We begin with an antibody Fv sitting against a largely helical surface of its target, an RNA polymerase alpha subunit C-terminal domain-containing protein.

Here is the target: MRATLTREELFLLRTPVGNLPASRKLRRGCAQMGFRTLQEIMELGWGKLIHQQGFTYRWMNELTALLEQYQLLHLLQANPSADYR

And our starting design: VH: EVQLQESGPSLVKPSQTLSLTCSVTGDSVSSKSWSWIRKFPGNKLEYMGYIGYFGSTYYHPSLKSRISITRDTSKNQHYLQLSSVTTEDTATYYCANTANGYWGEGTLVTVSA VL: DIVLTQSPATLSVTPGDSVSLSCRASQSILMLLHWYQQKSHESPRLLIKYARQSMSGIPSRFSGSGSGTDFTLSINSVETEDFGMYFCQQLAGRISTFGGGTKLEIK

The two are predicted to dock like this:
């Protein structure tokens, strides 16, 4: 199902992870895998994300905690990569 | 320490609007998203909706025509309004932030003629 | 509409027994599931987040497992304070849903 993004969701997805209240583990994993924004992670999608070099479930737990804080978890499940630019 | 407390009437007549307040202490109401959840007799939980970090609202489809969630940052409160209630809206109402496991004590609201 | 089906509806056990509570999702929700305990006259208490991550202060006898559609909450050696309701919650939809609950009661 294609996700419909609100203005607020798009703003958060495009904000550099370094400017969000991300944990140290989340920031380090993003840097190691080459992700600057949440949007880049969502564009890759869950199926490819779990196979990224440097992926760990501990990093994923930190990612999901941040996404839940901002009510963005549904974008991970809804395969929203088709809606990003 | 974040604490949530529901307040409002315990008895509402059918066709009226149910109005509840959630008072937040230990955090700013504008710093998180906040949900309303109700528990029916028989222990069934229903996620009613939430007001997001930036103030956008999202509601359960079955309630969308009768629900409103709002907030007042100056009072550090958020609110539930549920219009046109029936006896089937009798439940314990909780305000919550489920991401952090924060739940209010809950308030029982009975809808009865 | 992601439906969570909890089974069994009731578990009657003696303290010291080990039990497993099931939560099944109508579609894959990855690991996006929380487990709660709710005792009489109390608010829900978050036990396990994201299927497997124990909350701080939760006794080690509680553990969660599963991903996709099948999830389990395990309680090793049930204690008297564990009796009550257990709910699962999915976080994969924009609007969350809960399972119907499992009542853990003394035999």
């Amino acid at each position: 199902m294609r996700a419909t993004l609100t203005r607020e969701e798009l703003f958060l997805l495009r904000t550099p992870v370094g400017n969000l209240p991300a944990s140290r583990k989340l920031r380090r994993g993003c840097a190691q895998m080459g992700f600057r924004t949440l949007q880049e992670i969502m564009e890759l999608g869950w199926g490819k994300l779990i196979h990224q070099q440097g992926f760990t479930y501990r990093w994923m737990n930190e990612l999901t905690a941040l996404l839940e804080q901002y009510q963005l978890l549904h974008l991970l499940q809804a395969n929203p990569s088709a809606d990003y630019r | 320490e974040v604490q949530l407390q529901e307040s409002g009437p315990s008895l509402v007549k059918p066709s009226q609007t149910l109005s509840l307040t959630c008072s937040v202490t230990g955090d700013s109401v504008s710093s998180k998203s906040w949900s309303w959840i109700r528990k029916f007799p028989g222990n069934k939980l229903e996620y009613m909706g939430y007001i997001g970090y930036f103030g956008s609202t999202y509601y359960h489809p079955s309630l969308k025509s009768r629900i409103s969630i709002t907030r007042d940052t100056s009072k550090n409160q958020h609110y539930l309004q549920l219009s046109s209630v029936t006896t089937e809206d009798t439940a314990t109402y909780y305000c919550a932030n489920t991401a952090n496991g924060y739940w209010g004590e809950g308030t029982l609201v009975t809808v009865s003629a | 509409d992601i439906v969570l089906t909890q089974s069994p509806a009731t578990l009657s056990v003696t303290p010291g027994d080990s039990v497993s509570l099931s939560c099944r999702a109508s579609q894959s929700i990855l690991m996006l599931l929380h487990w709660y305990q709710q005792k009489s006259h109390e608010s829900p208490r978050l036990l396990i987040k994201y299927a497997r991550q124990s909350m701080s202060g939760i006794p080690s006898r509680f553990s969660g497992s599963g991903s996709g559609t099948d999830f389990t909450l395990s309680i090793n050696s049930v204690e008297t304070e564990d009796f009550g309701m257990y709910f699962c919650q999915q976080l994969a939809g924009r609007i969350s849903t809960f399972g119907g609950g499992t009542k853990l009661e003394i035999k």

Numbering runs sequentially along each chain. The heavy chain meets target Glu8, Leu12, Tyr70 and Gln71. The light chain covers target Trp46, Met60, Thr64, Leu73 and Leu76 and reaches Glu9, and both chains touch Glu68. Every structure and binding change here is computed, not measured. We call the best design so far the template.

## Variant 1

We change light-chain leucine 30 to valine and leucine 91 to glutamine. Leu30 rests against target Trp46, Leu76 and Gln77, and Leu91 against target Glu68 and Leu73. The predicted outcome is a large loss of binding. No reliable pose emerges, so we can only suspect that shortening one leucine and making the other polar weakens hydrophobic packing.

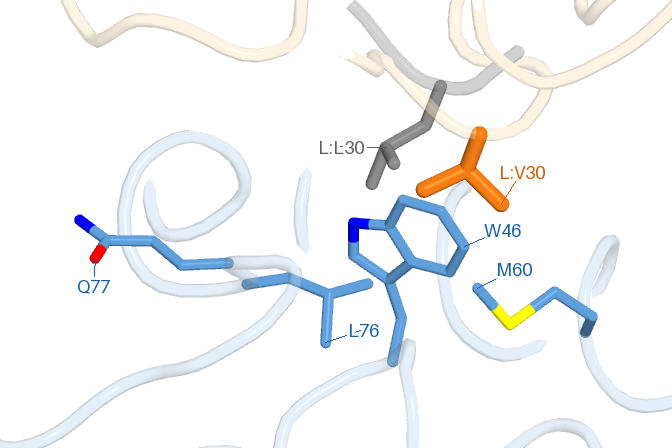
Light-chain leucine 30 to valine, old side chain gray and new orange, with target Trp46, Met60, Leu76 and Gln77 in blue. Dashes in these pictures mark polar contacts in a single prediction; the description keeps to bonds found in a majority of the models.

## Variant 2

Next come heavy-chain tyrosine 50 to phenylalanine and serine 56 to tyrosine. The original residues respectively touch target Gln71 and hydrogen-bond to target Glu8. Following these edits, the target is predicted to be bound far more weakly than by the template. The pose is uncertain; perhaps a bulky ring cannot fit where serine sat.

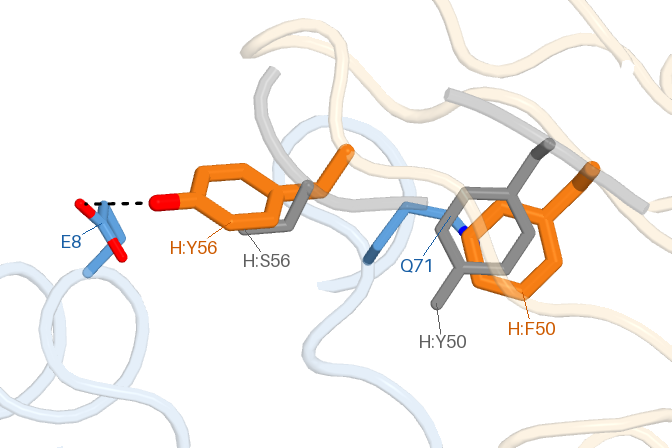
Heavy-chain serine 56 to tyrosine and tyrosine 50 to phenylalanine, with target Glu8 and Gln71.

## Variant 3

Now take light-chain serine 28 to glycine and methionine 31 to phenylalanine. The serine's backbone hydrogen-bonds to target Gln77, and the methionine lies against target Met60 and Thr64. The computed verdict is improved binding, and this becomes our template.

Phe31 keeps methionine's partners and adds target Trp46 and Leu76. Gly28 only grazes target Gln77, which light-chain Ala92 stops touching. Broader hydrophobic coverage plausibly outweighs those losses, though the edits are not separated.

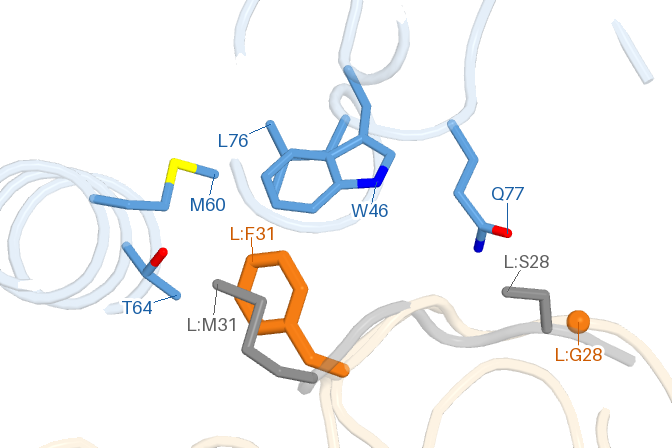
Light-chain methionine 31 to phenylalanine and serine 28 to glycine, with target Trp46, Met60, Thr64, Leu76 and Gln77.

## Variant 4

We change heavy-chain serine 33 to threonine and tyrosine 58 to leucine. The serine hydrogen-bonds to target Gln71; the tyrosine brushes target Thr6. Note that predicted affinity stays about level, so we keep the template. Thr33 retains the bond and adds one to target Gln69's backbone, while Leu58 makes no lasting contact. A small hydroxyl residue apparently still suits position 33.

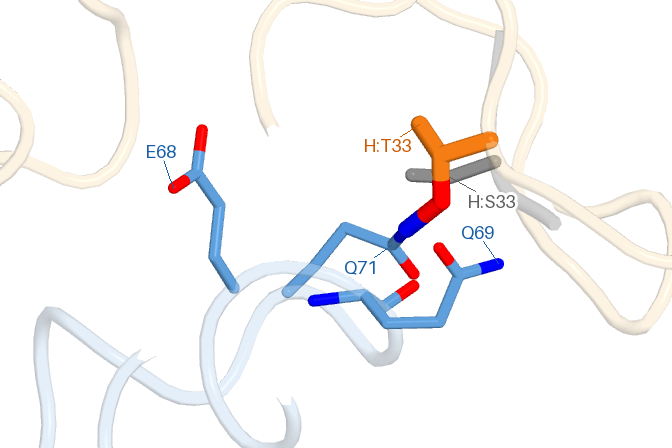
Heavy-chain serine 33 to threonine, with target Glu68, Gln69 and Gln71.

## Variant 5

Consider heavy-chain serine 33 to glutamate and serine 56 to glutamate, replacing hydrogen-bond partners of target Gln71 and Glu8. The pair is expected to weaken binding greatly. The antibody sits differently, its new glutamates merely skimming target Gly18 and Ala31. Added length and repulsion from the acidic site may be responsible.

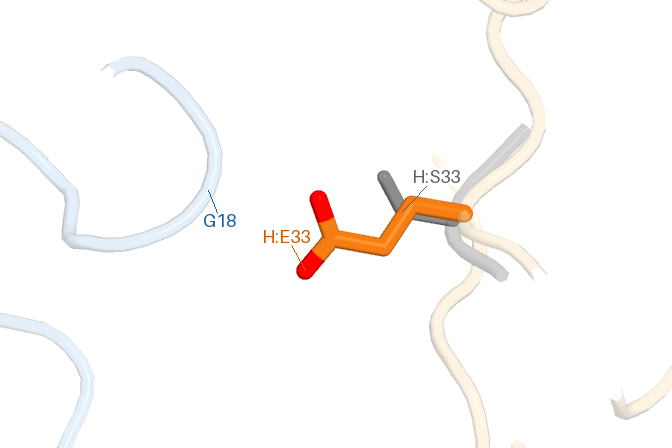
Heavy-chain serine 33 to glutamate near target Gly18, with the old binder laid onto the new pose.

## Variant 6

Here we have heavy-chain asparagine 100 to arginine and light-chain leucine 30 to tyrosine. The asparagine has no regular partner; the leucine touches target Trp46, Leu76 and Gln77. Against the template, modelled affinity is lower.

Yet Arg100 forms a salt bridge with target Glu68, and Tyr30 keeps leucine's partners while hydrogen-bonding to the target backbone at Leu76 and Ala78. These contacts don't explain the loss.

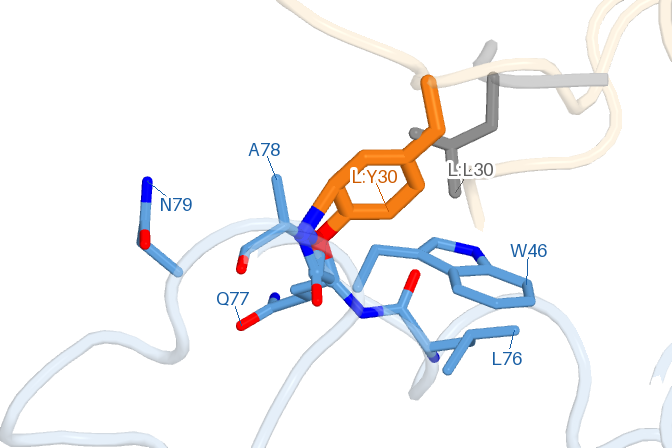
Light-chain leucine 30 to tyrosine, with target Trp46, Leu76, Gln77 and Ala78.

## Variant 7

We turn to heavy-chain tyrosine 50 to histidine and tyrosine 53 to methionine. These rings lean on target Gln71 and Tyr70, respectively. The predicted outcome is essentially unchanged binding, and the template stays. His50 hydrogen-bonds to target Gln71, and Met53 touches target Gln69 and Tyr70, seemingly an even trade.

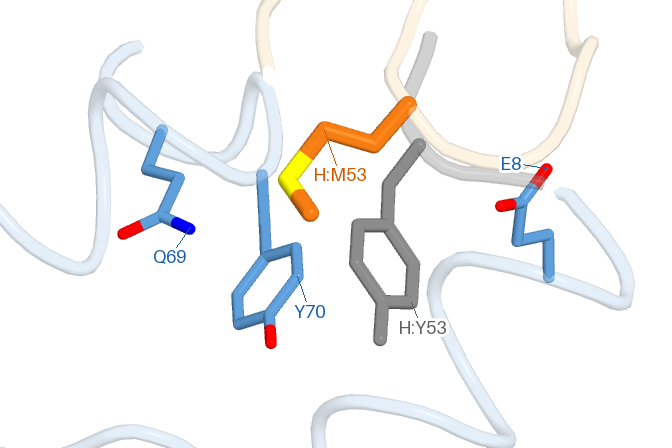
Heavy-chain tyrosine 53 to methionine, with target Glu8, Gln69 and Tyr70.

## Variant 8

Next are heavy-chain alanine 99 to serine and light-chain phenylalanine 31 to methionine. The alanine's backbone hydrogen-bonds to target Glu68; the phenylalanine covers target Trp46, Met60, Thr64 and Leu76. After these edits, we expect the target to be held less well. Ser99 lacks that bond, and Met31 no longer reaches target Leu76. Either loss could matter.

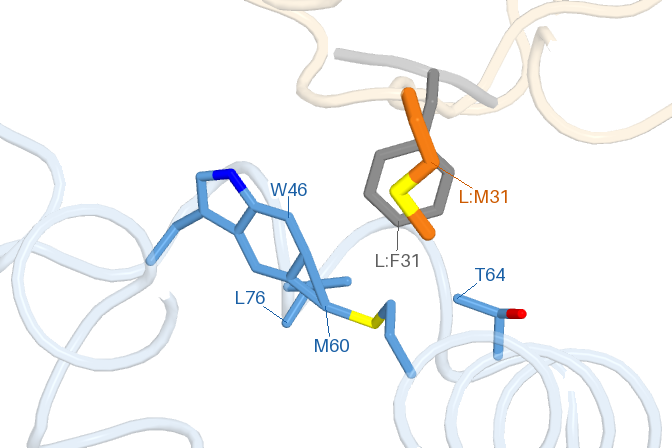
Light-chain phenylalanine 31 to methionine, with target Trp46, Met60, Thr64 and Leu76.

## Variant 9

Now try heavy-chain tyrosine 53 to isoleucine and phenylalanine 54 to leucine. The tyrosine contacts target Tyr70, the phenylalanine target Glu8 and Leu12. The verdict on predicted binding is an improvement, and both edits join the template.

Ile53 meets target Gln69 and Tyr70, and Leu54 meets target Glu8 and Phe11. The heavy-chain backbone from 53 through 56 now hydrogen-bonds to target Glu8. Smaller side chains probably let the loop settle around that carboxylate.

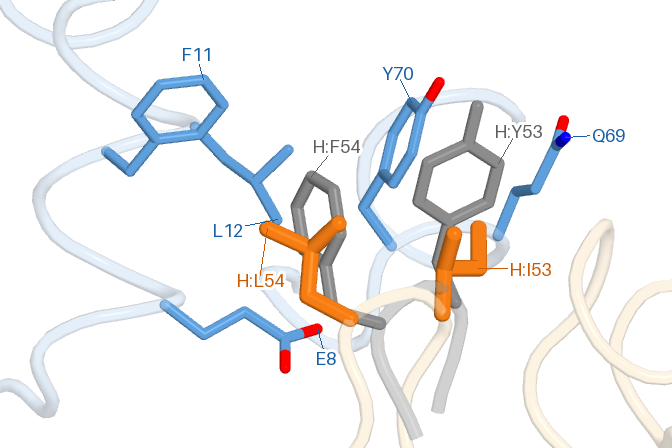
Heavy-chain phenylalanine 54 to leucine and tyrosine 53 to isoleucine, with target Glu8, Phe11, Leu12, Gln69 and Tyr70.

## Variant 10

We change heavy-chain alanine 99 to asparagine and light-chain arginine 94 to valine. The alanine touches target Glu68. The arginine pairs with target Glu9, lies against His74 and hydrogen-bonds to Thr4's backbone. Here we note a steep fall in computed affinity. There is no dependable pose to inspect, but valine cannot form the salt bridge, a likely contributor.

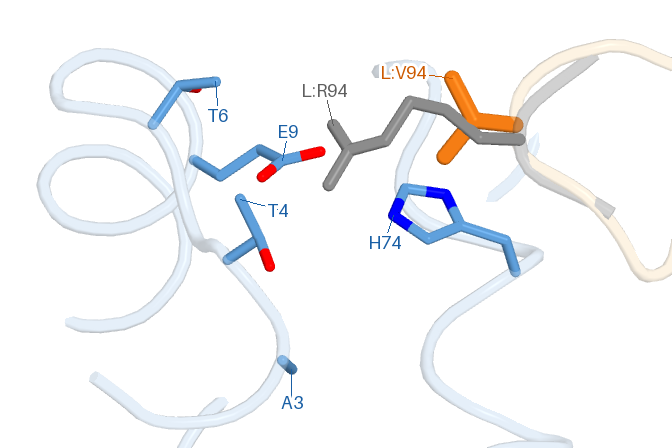
Light-chain arginine 94 to valine, laid onto the earlier design's pose, with target Thr4, Glu9 and His74.

## Variant 11

Take heavy-chain tyrosine 58 to threonine and light-chain arginine 94 to histidine. The tyrosine has no persistent contact; the arginine engages target Thr4, Glu9 and His74. These edits are expected to weaken binding severely. His94 retains only target His74, and light-chain Gly28 and Leu30 let go of target Gln77. Histidine, shorter and mostly neutral, probably cannot replace arginine's reach and charge.

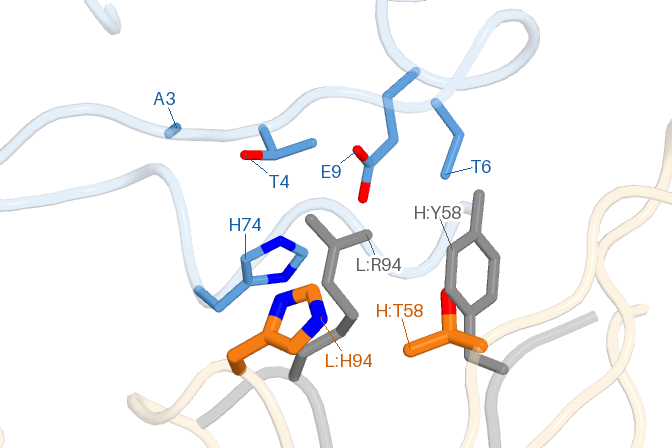
Light-chain arginine 94 to histidine and heavy-chain tyrosine 58 to threonine, with target Thr4, Thr6, Glu9 and His74.

## Variant 12

Next come heavy-chain isoleucine 53 to lysine and light-chain arginine 94 to tyrosine. The isoleucine contacts target Glu8, Gln69 and Tyr70, the arginine target Thr4, Glu9 and His74. Relative to the template, predicted affinity is far lower. The antibody cannot be placed with confidence. We again suspect the missing salt bridge, though lysine may contribute.

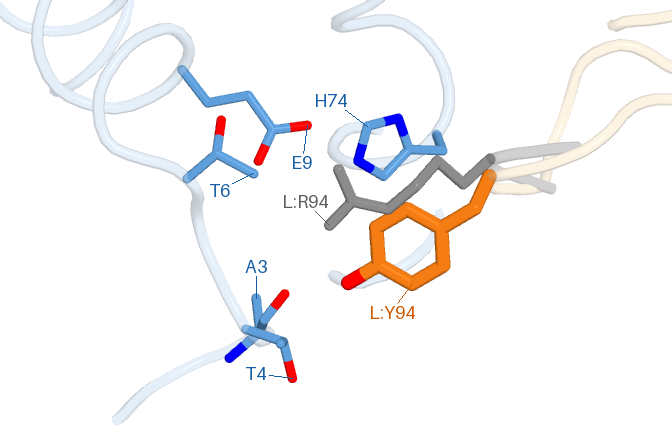
Light-chain arginine 94 to tyrosine, laid onto the earlier design's pose, with target Thr4, Glu9 and His74.

## Variant 13

Consider heavy-chain serine 31 to threonine and tyrosine 50 to leucine. The serine grazes target Gln69; the tyrosine rests on target Gln71. The computed outcome is a loss of binding strength.

Both replacements keep those contacts, but heavy-chain Ser33 stops packing against target Gln71, and heavy-chain Ile53 and Leu54 lose their backbone bonds to target Glu8. The cost may therefore be indirect.

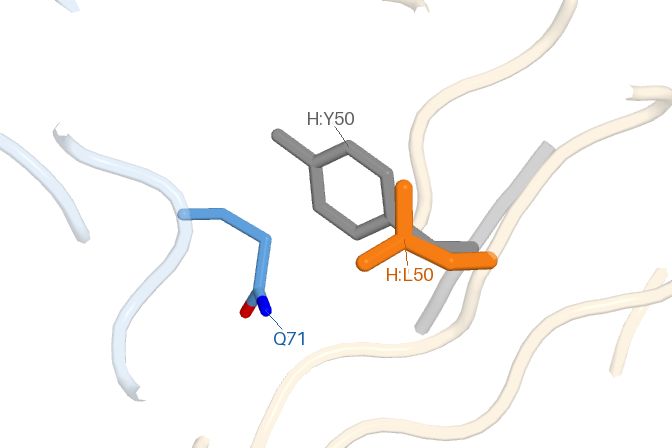
Heavy-chain tyrosine 50 to leucine, with target Gln71.

## Variant 14

We change light-chain leucine 30 to phenylalanine and leucine 32 to tryptophan. The first leucine touches target Trp46, Leu76 and Gln77, the second target Leu73. With these edits, the target is predicted to be bound better, so we carry both forward.

Trp32 spans target Trp46, Thr64, Leu73 and Leu76, hydrogen-bonding to Thr64, while Phe30 meets target Trp46 and Met60. Light-chain Phe31 gives up target Trp46 and Leu76, and light-chain His34 gains a bond to target Glu68. Together, the rings seem to fill this patch more completely.

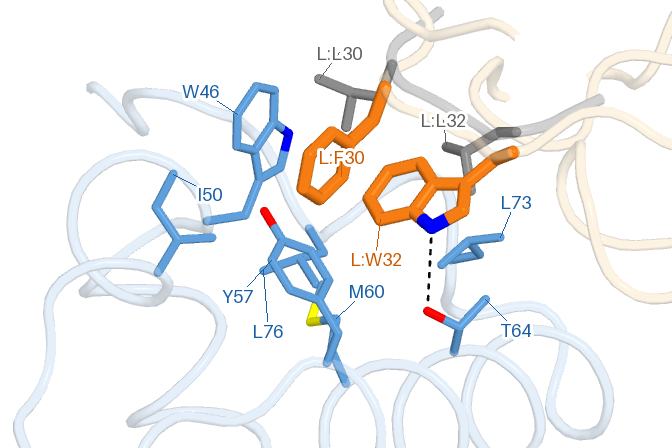
Light-chain leucine 32 to tryptophan and leucine 30 to phenylalanine, with target Trp46, Met60, Thr64, Leu73 and Leu76.

## Variant 15

Now take light-chain phenylalanine 30 to isoleucine and tryptophan 32 to serine. Between them, these rings cover target Trp46, Met60, Thr64, Leu73 and Leu76. The modelled verdict is much weaker binding. No trustworthy pose results; presumably the smaller residues leave too much hydrophobic surface uncovered.

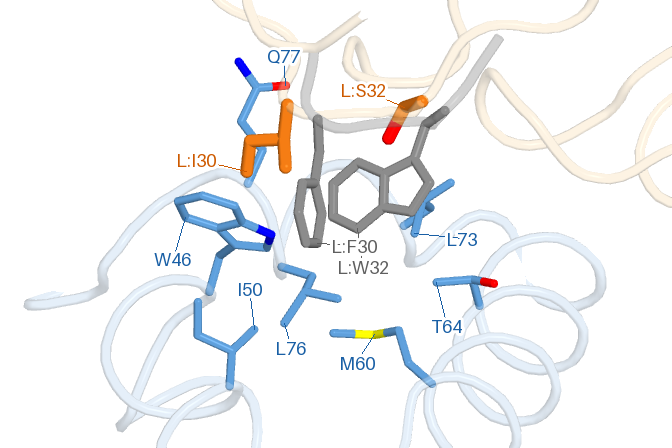
Light-chain tryptophan 32 to serine and phenylalanine 30 to isoleucine, with target Trp46, Met60, Thr64, Leu73 and Leu76.

## What this target wants

Our best design is variant 14, which includes the edits of variants 3 and 9. Its interface is confidently modelled, and its predicted binding is far better than at the start.

Here is its sequence: VH: EVQLQESGPSLVKPSQTLSLTCSVTGDSVSSKSWSWIRKFPGNKLEYMGYIGILGSTYYHPSLKSRISITRDTSKNQHYLQLSSVTTEDTATYYCANTANGYWGEGTLVTVSA VL: DIVLTQSPATLSVTPGDSVSLSCRASQGIFFWLHWYQQKSHESPRLLIKYARQSMSGIPSRFSGSGSGTDFTLSINSVETEDFGMYFCQQLAGRISTFGGGTKLEIK

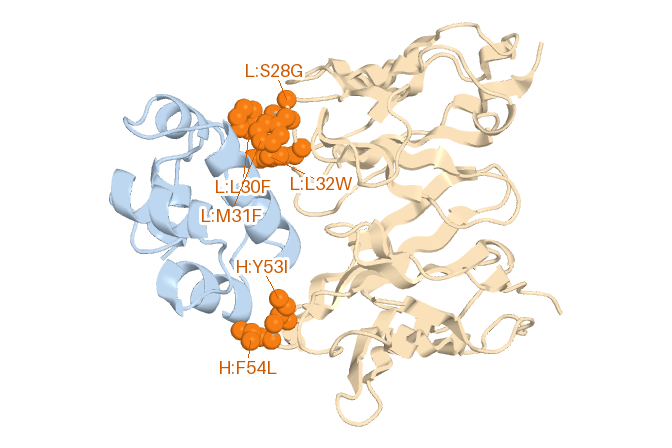
The whole final complex, target pale blue and binder pale orange, with side chains that differ from the start as orange spheres.

Our edits came in pairs, so individual preferences remain inferences. On the light chain, the predictions favor phenylalanines at 30 and 31 and tryptophan at 32, covering the hydrophobic patch around target Trp46 and Met60. They also favor the long, positive light-chain Arg94 opposite target Glu9.

On the heavy chain, they favor aliphatic residues at 53 and 54, with Gly55 and Ser56 completing a backbone cradle for target Glu8. Beside target Gln71, they accept serine or threonine at heavy-chain 33 and tyrosine or histidine at 50. Target Glu68 takes hydrogen bonds from heavy-chain Thr98 and the Ala99 backbone, and from light-chain His34 and Tyr50.

They argue against replacing light-chain Arg94, shrinking the light chain's hydrophobic contacts, or putting glutamates at heavy-chain 33 and 56. And as variant 6 shows, extra contacts alone do not guarantee better predicted binding.